# Nanobody swaps against a bacterial ABM domain-containing protein

The nanobody covered a surface of a bacterial ABM domain-containing protein made up of helices, an adjoining loop and a neighboring strand, where acidic side chains lay among hydrophobic ones. All structures and binding effects here were computed, not measured, and reflect a prediction model's assessment of the interface.

Target sequence: MSKEIFVVETIKAVPGKKDELKRALTKLVPTSRKSPGCLQYNLLEPIDKNDEFLILMCWRKLDDLRNHETSEYVEKFVKEYDQILYDQVKVTEWYQLEI

Starting nanobody: QVQLVESGGGSVQAGGSLRLSCAASGNTLKHYVVGWFRQAPGKEREGVAALRVLRGSTYYADSVKGRFTVSLDNAKNTVYLQMNSLKPEDTALYYCAATTYGFIDDPFDEGRYNYWGQGTQVTVSA

Here is the predicted structure of the unmutated complex.
């Protein structure tokens, strides 16, 4: 039985490119939300000064997450914006505990 | 989407050198992180080297640092692993892998790599 996969992704812009990255990520959200198996896709910004954005995701199963990661729309995003991303993109994957 | 094919494996005496190739098709590697992994007989697969292609950032496992070098031939869309001063403990099946995300905290987390080659065997004789 497949378990839902929760994902926490942190994406950082190179200095001076935070607003450009925000606009780029904002455009990615609707397409990601339409991806098969996407149950949640929330783009968050920090309360105070920080150059990072956080994406909280939930995917119906691991294959759906992997299909999103390898999709043409994600690859196009990376091709267009990779030069404004800082070297650190952190992704952690989680199961929700049943309580 | 990218397809990866390793080559350049073989047998060599200790102290020798080999260069492994990871040829990519279907997309340019420019926007990928390419990692080299190896699995010795009876051991878990481990990360060896990684290259964030666009930025030129390189990462090496402590056991190979100073002996192995990862590089790119952009024209051939191929990443190389130059392995010098080889030891019998370097004997393993070597894989290249790629992902569109950069992981600096742990570039050797194989779960983050979406595309994998079939592997090429390296055997180092005492």

Numbering runs sequentially along each chain, not by an antibody scheme. Every swap was in the nanobody, and each variant was compared with the parent, the best design up to that point.

## T100L + G111F

T100L + G111F had a large positive predicted effect, and the variant became the parent. In CDR3, Leu100 kept threonine's contact with target Val78 and added Glu75. Gly111 had only grazed target Arg66, whereas Phe111 lay against Leu62, Arg66 and Glu93 and formed a backbone hydrogen bond to Arg66. Both swaps plausibly buried more surface.

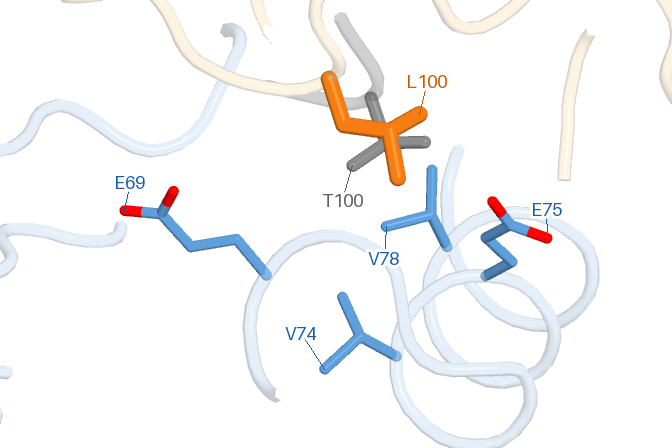
T100L is shown near target Glu75 and Val78, with the old side chain gray, the new one orange and target residues blue. Only one of the repeated predictions is pictured each time, with dashes for its possible hydrogen bonds; the text goes by what most predictions agree on, which may be fewer bonds.

## G102V + R112Y

The G102V + R112Y variant was predicted to bind far more weakly and was dropped. Val102 lost glycine's backbone hydrogen bond with target Val89. Tyr112 hydrogen-bonded to the backbone of target Val91 but gave up arginine's salt bridge to Glu93. Either loss could have outweighed removing a positive charge near target Arg66.

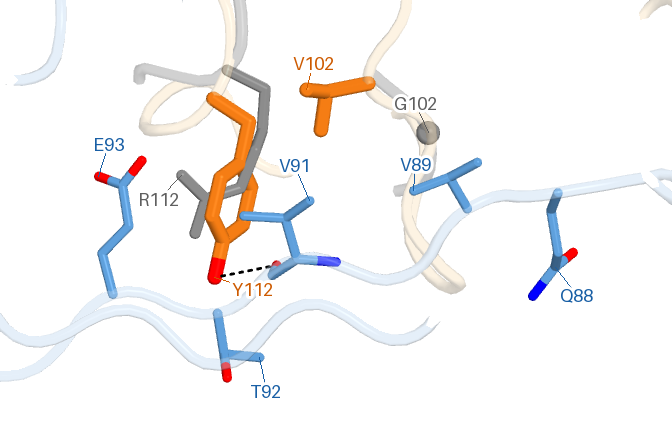
R112Y and G102V are shown with target Val89, Val91 and Glu93.

## V33P + N114H

V33P + N114H was predicted to be very damaging and was set aside. In CDR1, Pro33 still touched target Gln88, and in CDR3, His114 kept the hydrogen bond to target Glu69. Although the binder's Leu100 left target Val78, the contacts explained little of the decline.

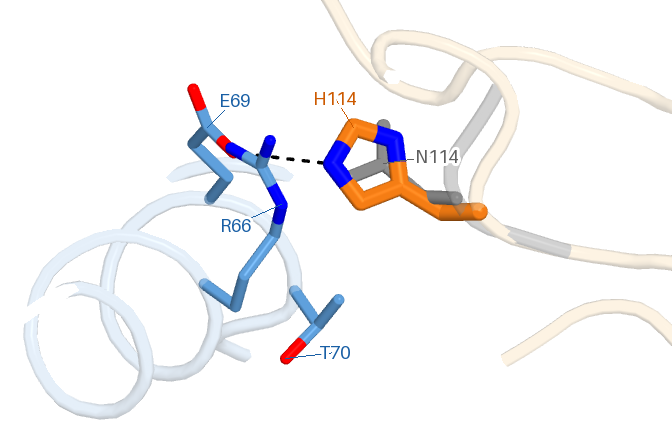
N114H is shown with target Arg66, Glu69 and Thr70.

## H31Y + F103N

With H31Y + F103N, the nanobody was predicted to bind more tightly, giving a new parent. Tyr31 in CDR1 kept only target Lys79, losing histidine's hydrogen bonds to Asp82 and Gln88. Asn103 hydrogen-bonded to the backbone of target Val91, where phenylalanine had merely brushed Lys90. The CDR2 residues Arg52 and Arg55 also gained bonds to target Asp82. Neither swap could be credited alone.

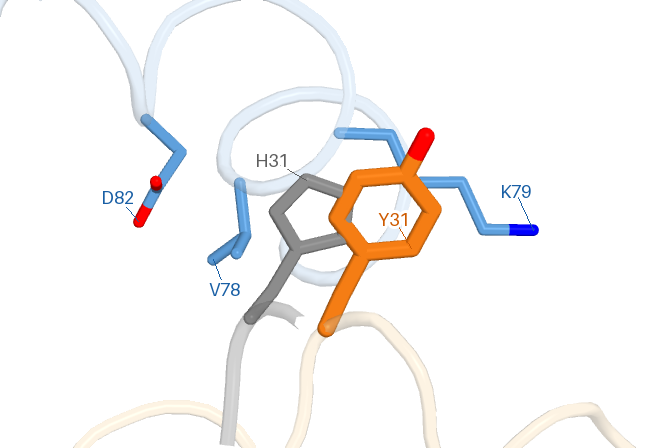
H31Y is shown with target Val78, Lys79 and Asp82.

## G102L

The predicted effect of G102L was strongly negative, so the parent stayed. Gly102 had made backbone hydrogen bonds to target Gln88 and Val89, while leucine only rested against Gln88. In this pose, a side chain probably kept CDR3 from approaching the target backbone.

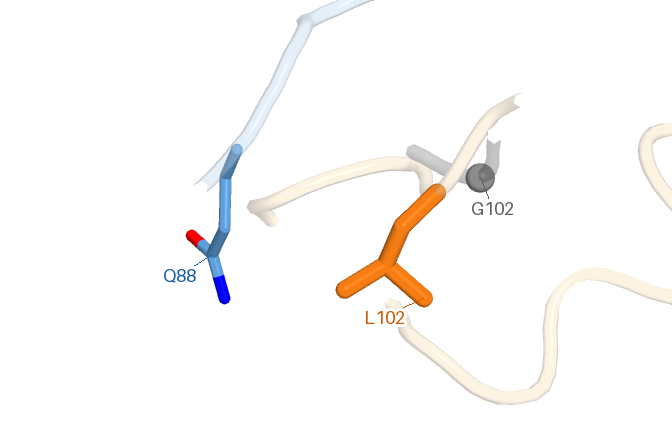
G102L is shown beside target Gln88.

## I104L

I104L was predicted to weaken binding greatly and was discarded. Ile104 had spanned target Asp87 to Lys90 and paired with the Val89 backbone. Leucine reached only Asp87 and Gln88, and the binder's Gly102 also lost its bond to Val89. Isoleucine's shape may have supported this strand-like pairing.

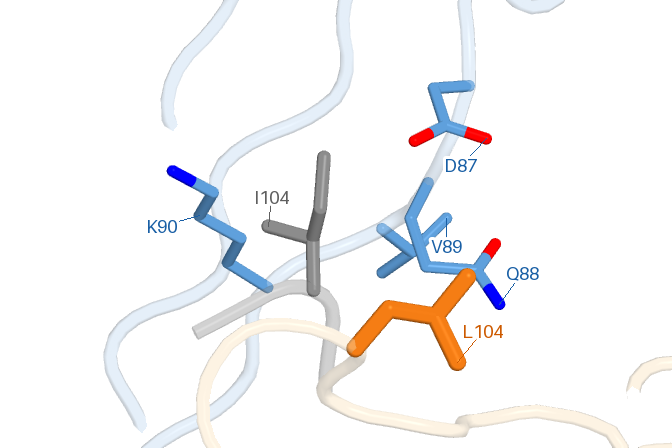
I104L is shown with target Asp87, Gln88, Val89 and Lys90.

## Y31H + I104T

Y31H + I104T was predicted to be damaging and was not kept. His31 regained a hydrogen bond to target Asp82, but the binder's Arg52 and Arg55 lost their salt bridges to it. Thr104, like leucine, lost target Val89 and Lys90, suggesting that isoleucine's branching near the backbone was insufficient without its hydrophobic bulk.

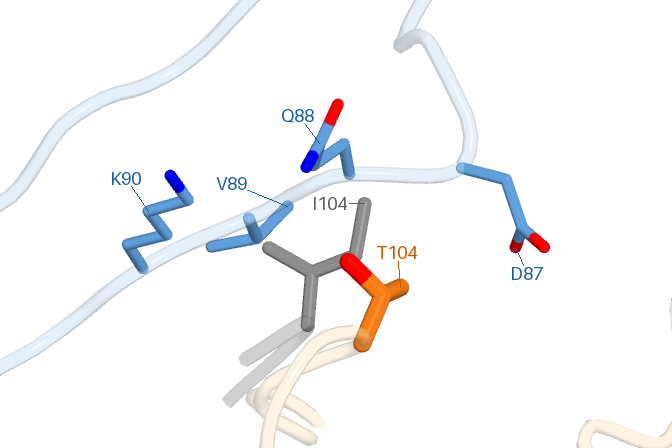
I104T is shown with target Asp87, Gln88, Val89 and Lys90.

## N27L + R52L

Much weaker binding was predicted for N27L + R52L, leaving the parent in place. In CDR1, Leu27 could not make asparagine's hydrogen bond to target Glu75. Leu52 forfeited salt bridges to target Asp82 and Asp87, and the binder's Arg55 lost its Asp82 bonds too. Nonpolar side chains seemed poorly suited to these acids.

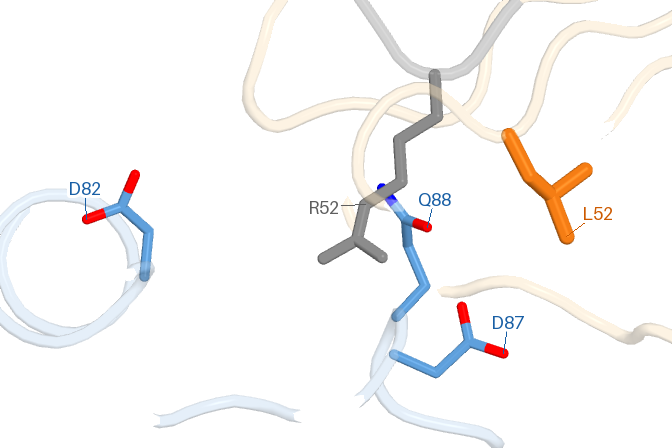
R52L is shown with target Asp82, Asp87 and Gln88.

## L100P + Y115F

L100P + Y115F had a large negative predicted effect and was rejected. Leu100 had rested on target Val74 and Glu75, and Tyr115 in CDR3 on target Thr70. The variant could not be placed reliably, so its contacts were unknown. Proline may have distorted CDR3.

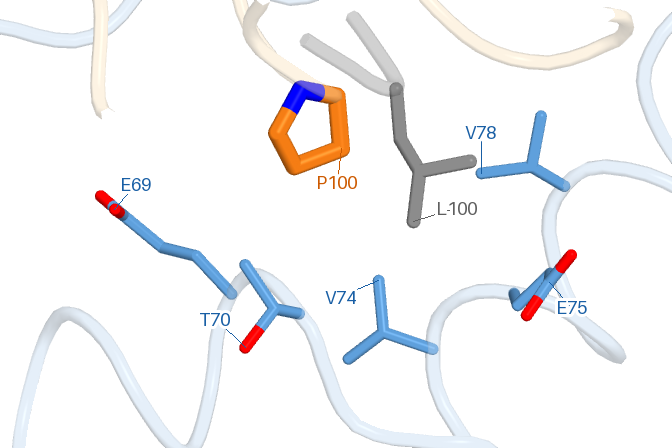
L100P is shown with target Val74, Glu75 and Val78.

## D105G

D105G was predicted to be advantageous and was carried forward. Asp105 in CDR3 had hardly met target Lys90, and glycine likewise only skimmed the strand, but the nanobody settled into a different position. Its Lys30 gained a salt bridge to target Asp82 as Arg52 and Arg55 lost theirs. Removing the side chain may have allowed this rearrangement.

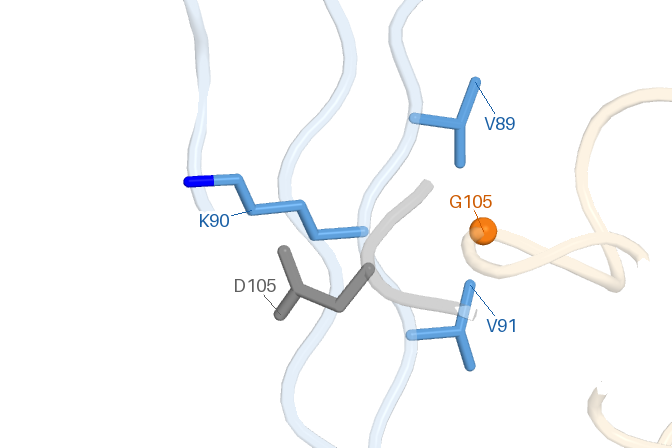
D105G is shown with target Val89, Lys90 and Val91, with the old binder laid onto the new pose.

## Y31F

The Y31F variant was predicted to bind much more weakly, and tyrosine stayed. Tyr31 had by now been lying against target Val78, Lys79 and Asp82. Phenylalanine scarcely reached Val78, and the nanobody moved again. The hydroxyl apparently mattered, though no hydrogen bond from it to the target was evident.

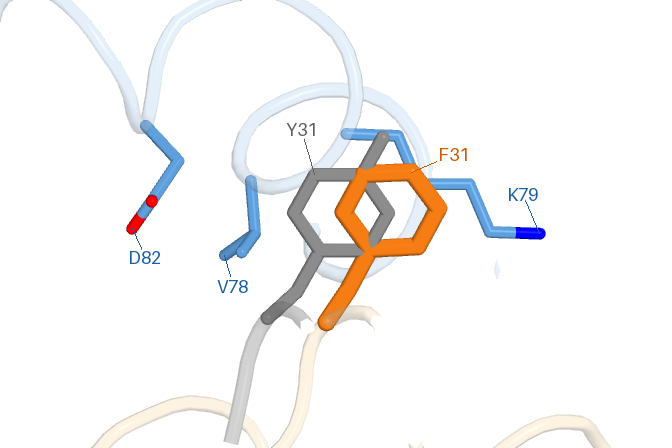
Y31F is shown with target Val78, Lys79 and Asp82.

## N103R

For N103R the predicted effect was sharply negative, and the parent was retained. In the parent's pose, Asn103 sat against target Glu69 and hydrogen-bonded to its backbone. Arginine lost both interactions and only grazed target Val91, perhaps being too long for the site.

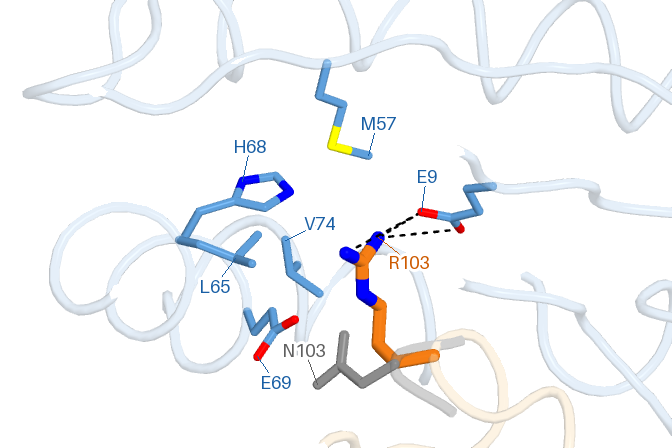
N103R is shown with target Leu65, His68, Glu69 and Val74.

## S57T + Y101W + G102L

S57T + Y101W + G102L was predicted to bind more tightly and became the parent. In CDR2, Thr57 lost serine's hydrogen bond to target Asp87. In CDR3, Trp101 stayed against target Leu85 and Asp87, trading tyrosine's bond to the Tyr86 backbone for one to Asp82.

Leu102 nestled among target Ile11, Phe77, Val78 and Val89. The same swap had been damaging earlier, but glycine no longer had backbone bonds to lose, and the new pose probably aimed leucine at this hydrophobic patch. Its share of the gain was not isolated.

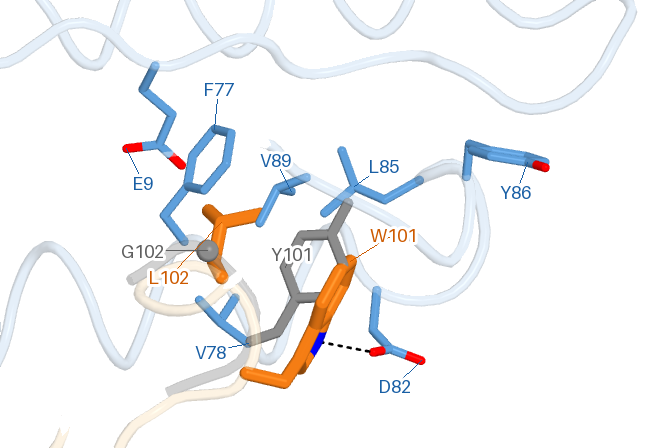
Y101W and G102L are shown with target Phe77, Val78, Asp82, Leu85 and Val89.

## F111R

F111R was predicted to be tolerated, with essentially no change, so the parent stayed. Arginine kept the backbone hydrogen bond to target Arg66 and replaced packing against Leu62 and Glu93 with a salt bridge to Glu93. The two apparently offset each other.

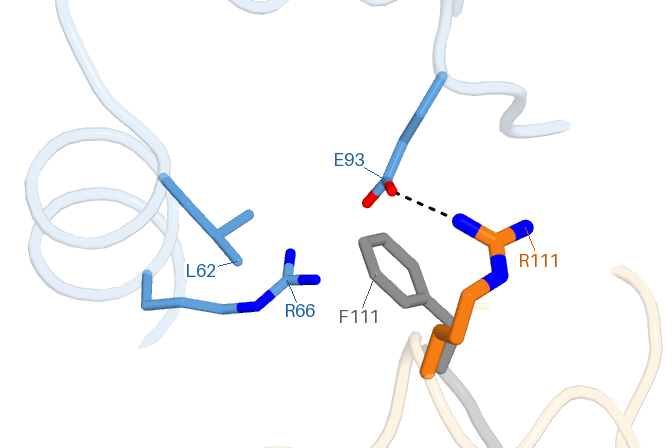
F111R is shown with target Leu62, Arg66 and Glu93.

## G105N

G105N was predicted to weaken binding and was dropped. Asparagine touched target Val89 and Lys90, where glycine had made almost no contact, while the binder's Arg55 lost its bond to the target Asp82 backbone. As with aspartate, a side chain here may have hindered the fit.

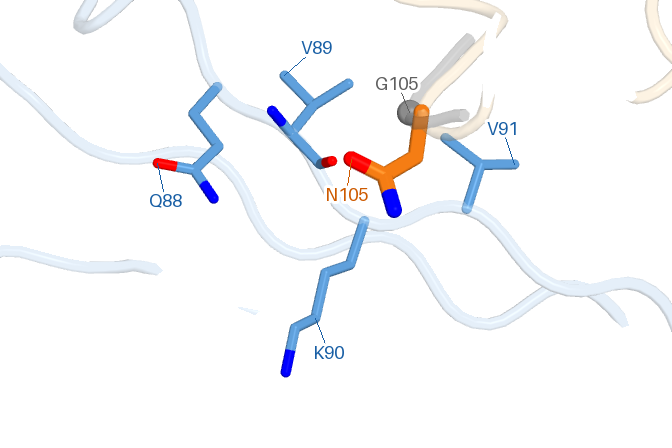
G105N is shown with target Val89, Lys90 and Val91.

## N27H + G105M

The predicted effect of N27H + G105M was negative, and the parent remained. His27 preserved the hydrogen bond to target Glu75. Met105 added contact with target Lys90, but the binder's Phe111 left target Glu93. This fitted a preference for glycine at 105 without separating the two swaps.

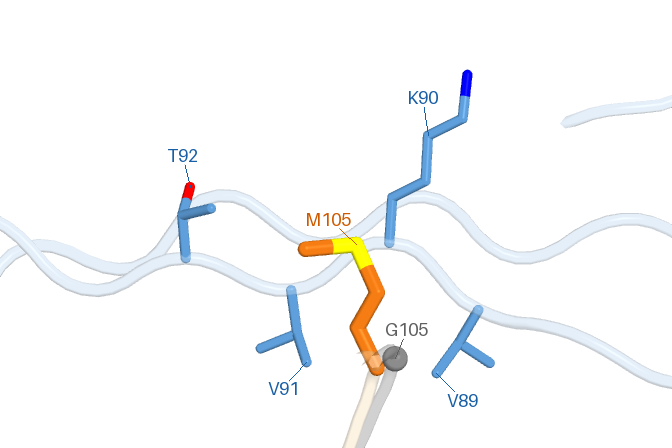
G105M is shown with target Val89, Lys90 and Val91.

## L54F + N103K + Y115L

L54F + N103K + Y115L was predicted to be severely damaging and was discarded. In the parent, Leu54 of CDR2 had lightly touched target Asp82, Asn103 had bonded to Glu69, and Tyr115 had leaned on Thr70. No dependable placement emerged for the variant. Lys103 echoed the long, basic arginine tried there, but any of the swaps could have contributed.

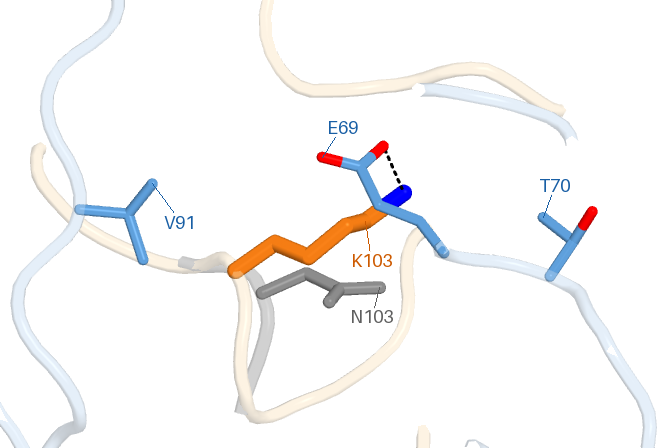
N103K is shown with target Glu69, Thr70 and Val91.

## L100T + F111G

Restoring two starting residues with L100T + F111G was predicted to weaken binding greatly, so the parent stood. Thr100 touched target Val78 instead of Val74 and Glu75. Gly111 kept the backbone bond to target Arg66 but lost Leu62 and Glu93. The larger pair evidently still mattered in the new pose.

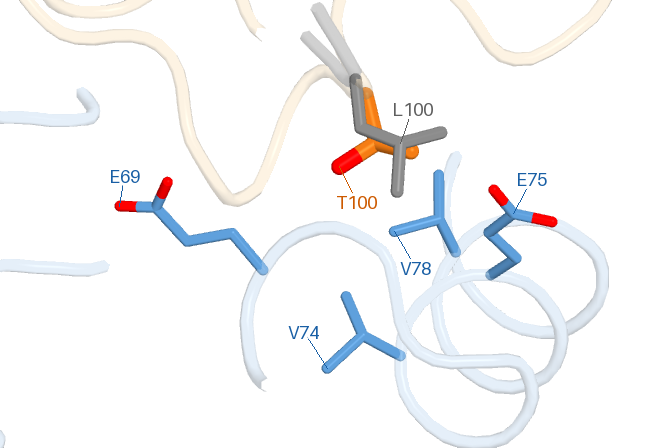
L100T is shown with target Val74, Glu75 and Val78.

## The best design and what the target favored

The best design carried H31Y + S57T + T100L + Y101W + G102L + F103N + D105G + G111F. Its interface was modelled confidently, and it was predicted to bind far more tightly than the starting nanobody.

Final nanobody: QVQLVESGGGSVQAGGSLRLSCAASGNTLKYYVVGWFRQAPGKEREGVAALRVLRGTTYYADSVKGRFTVSLDNAKNTVYLQMNSLKPEDTALYYCAATLWLNIGDPFDEFRYNYWGQGTQVTVSA

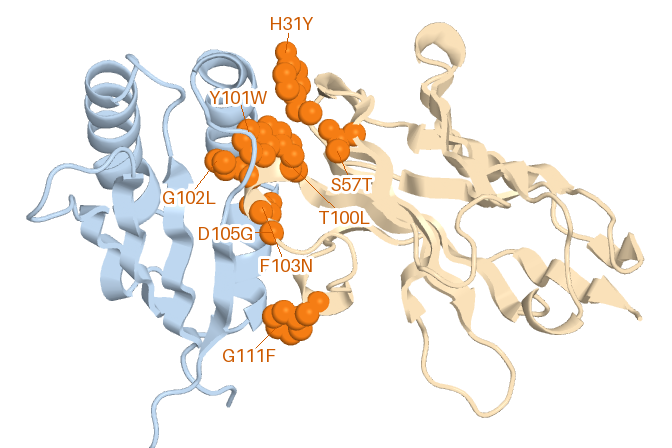
The whole final complex is shown with the target pale blue, the binder pale orange and side chains that differ from the start as orange spheres.

The predictions favored a CDR3 that carried most of the interface with large hydrophobic side chains. Leu100 covered target Val74 and Glu75, Trp101 covered Leu85 and Asp87, and Leu102 met the patch of Ile11, Phe77, Val78 and Val89, though only after the nanobody had repositioned. Binder position 111 accepted phenylalanine or arginine beside target Glu93.

Around that core, the favored designs met the target's acids with positive charges and hydrogen bond donors. Binder Arg52 and Arg55 paired with target Asp82, Arg112 with Glu69 and Glu93, Asn27 with Glu75, and Asn114 with Glu69. Tyrosine suited binder position 31, against target Val78, Lys79 and Asp82. Compact asparagine suited 103, glycine suited 105, and isoleucine was preferred at 104 in the earlier pose.

The predictions argued against long basic residues at binder position 103, side chains at 105 and phenylalanine at 31. Variants that introduced proline or removed the arginine at 52 or 112 also fared poorly, although those swaps were only tried alongside others.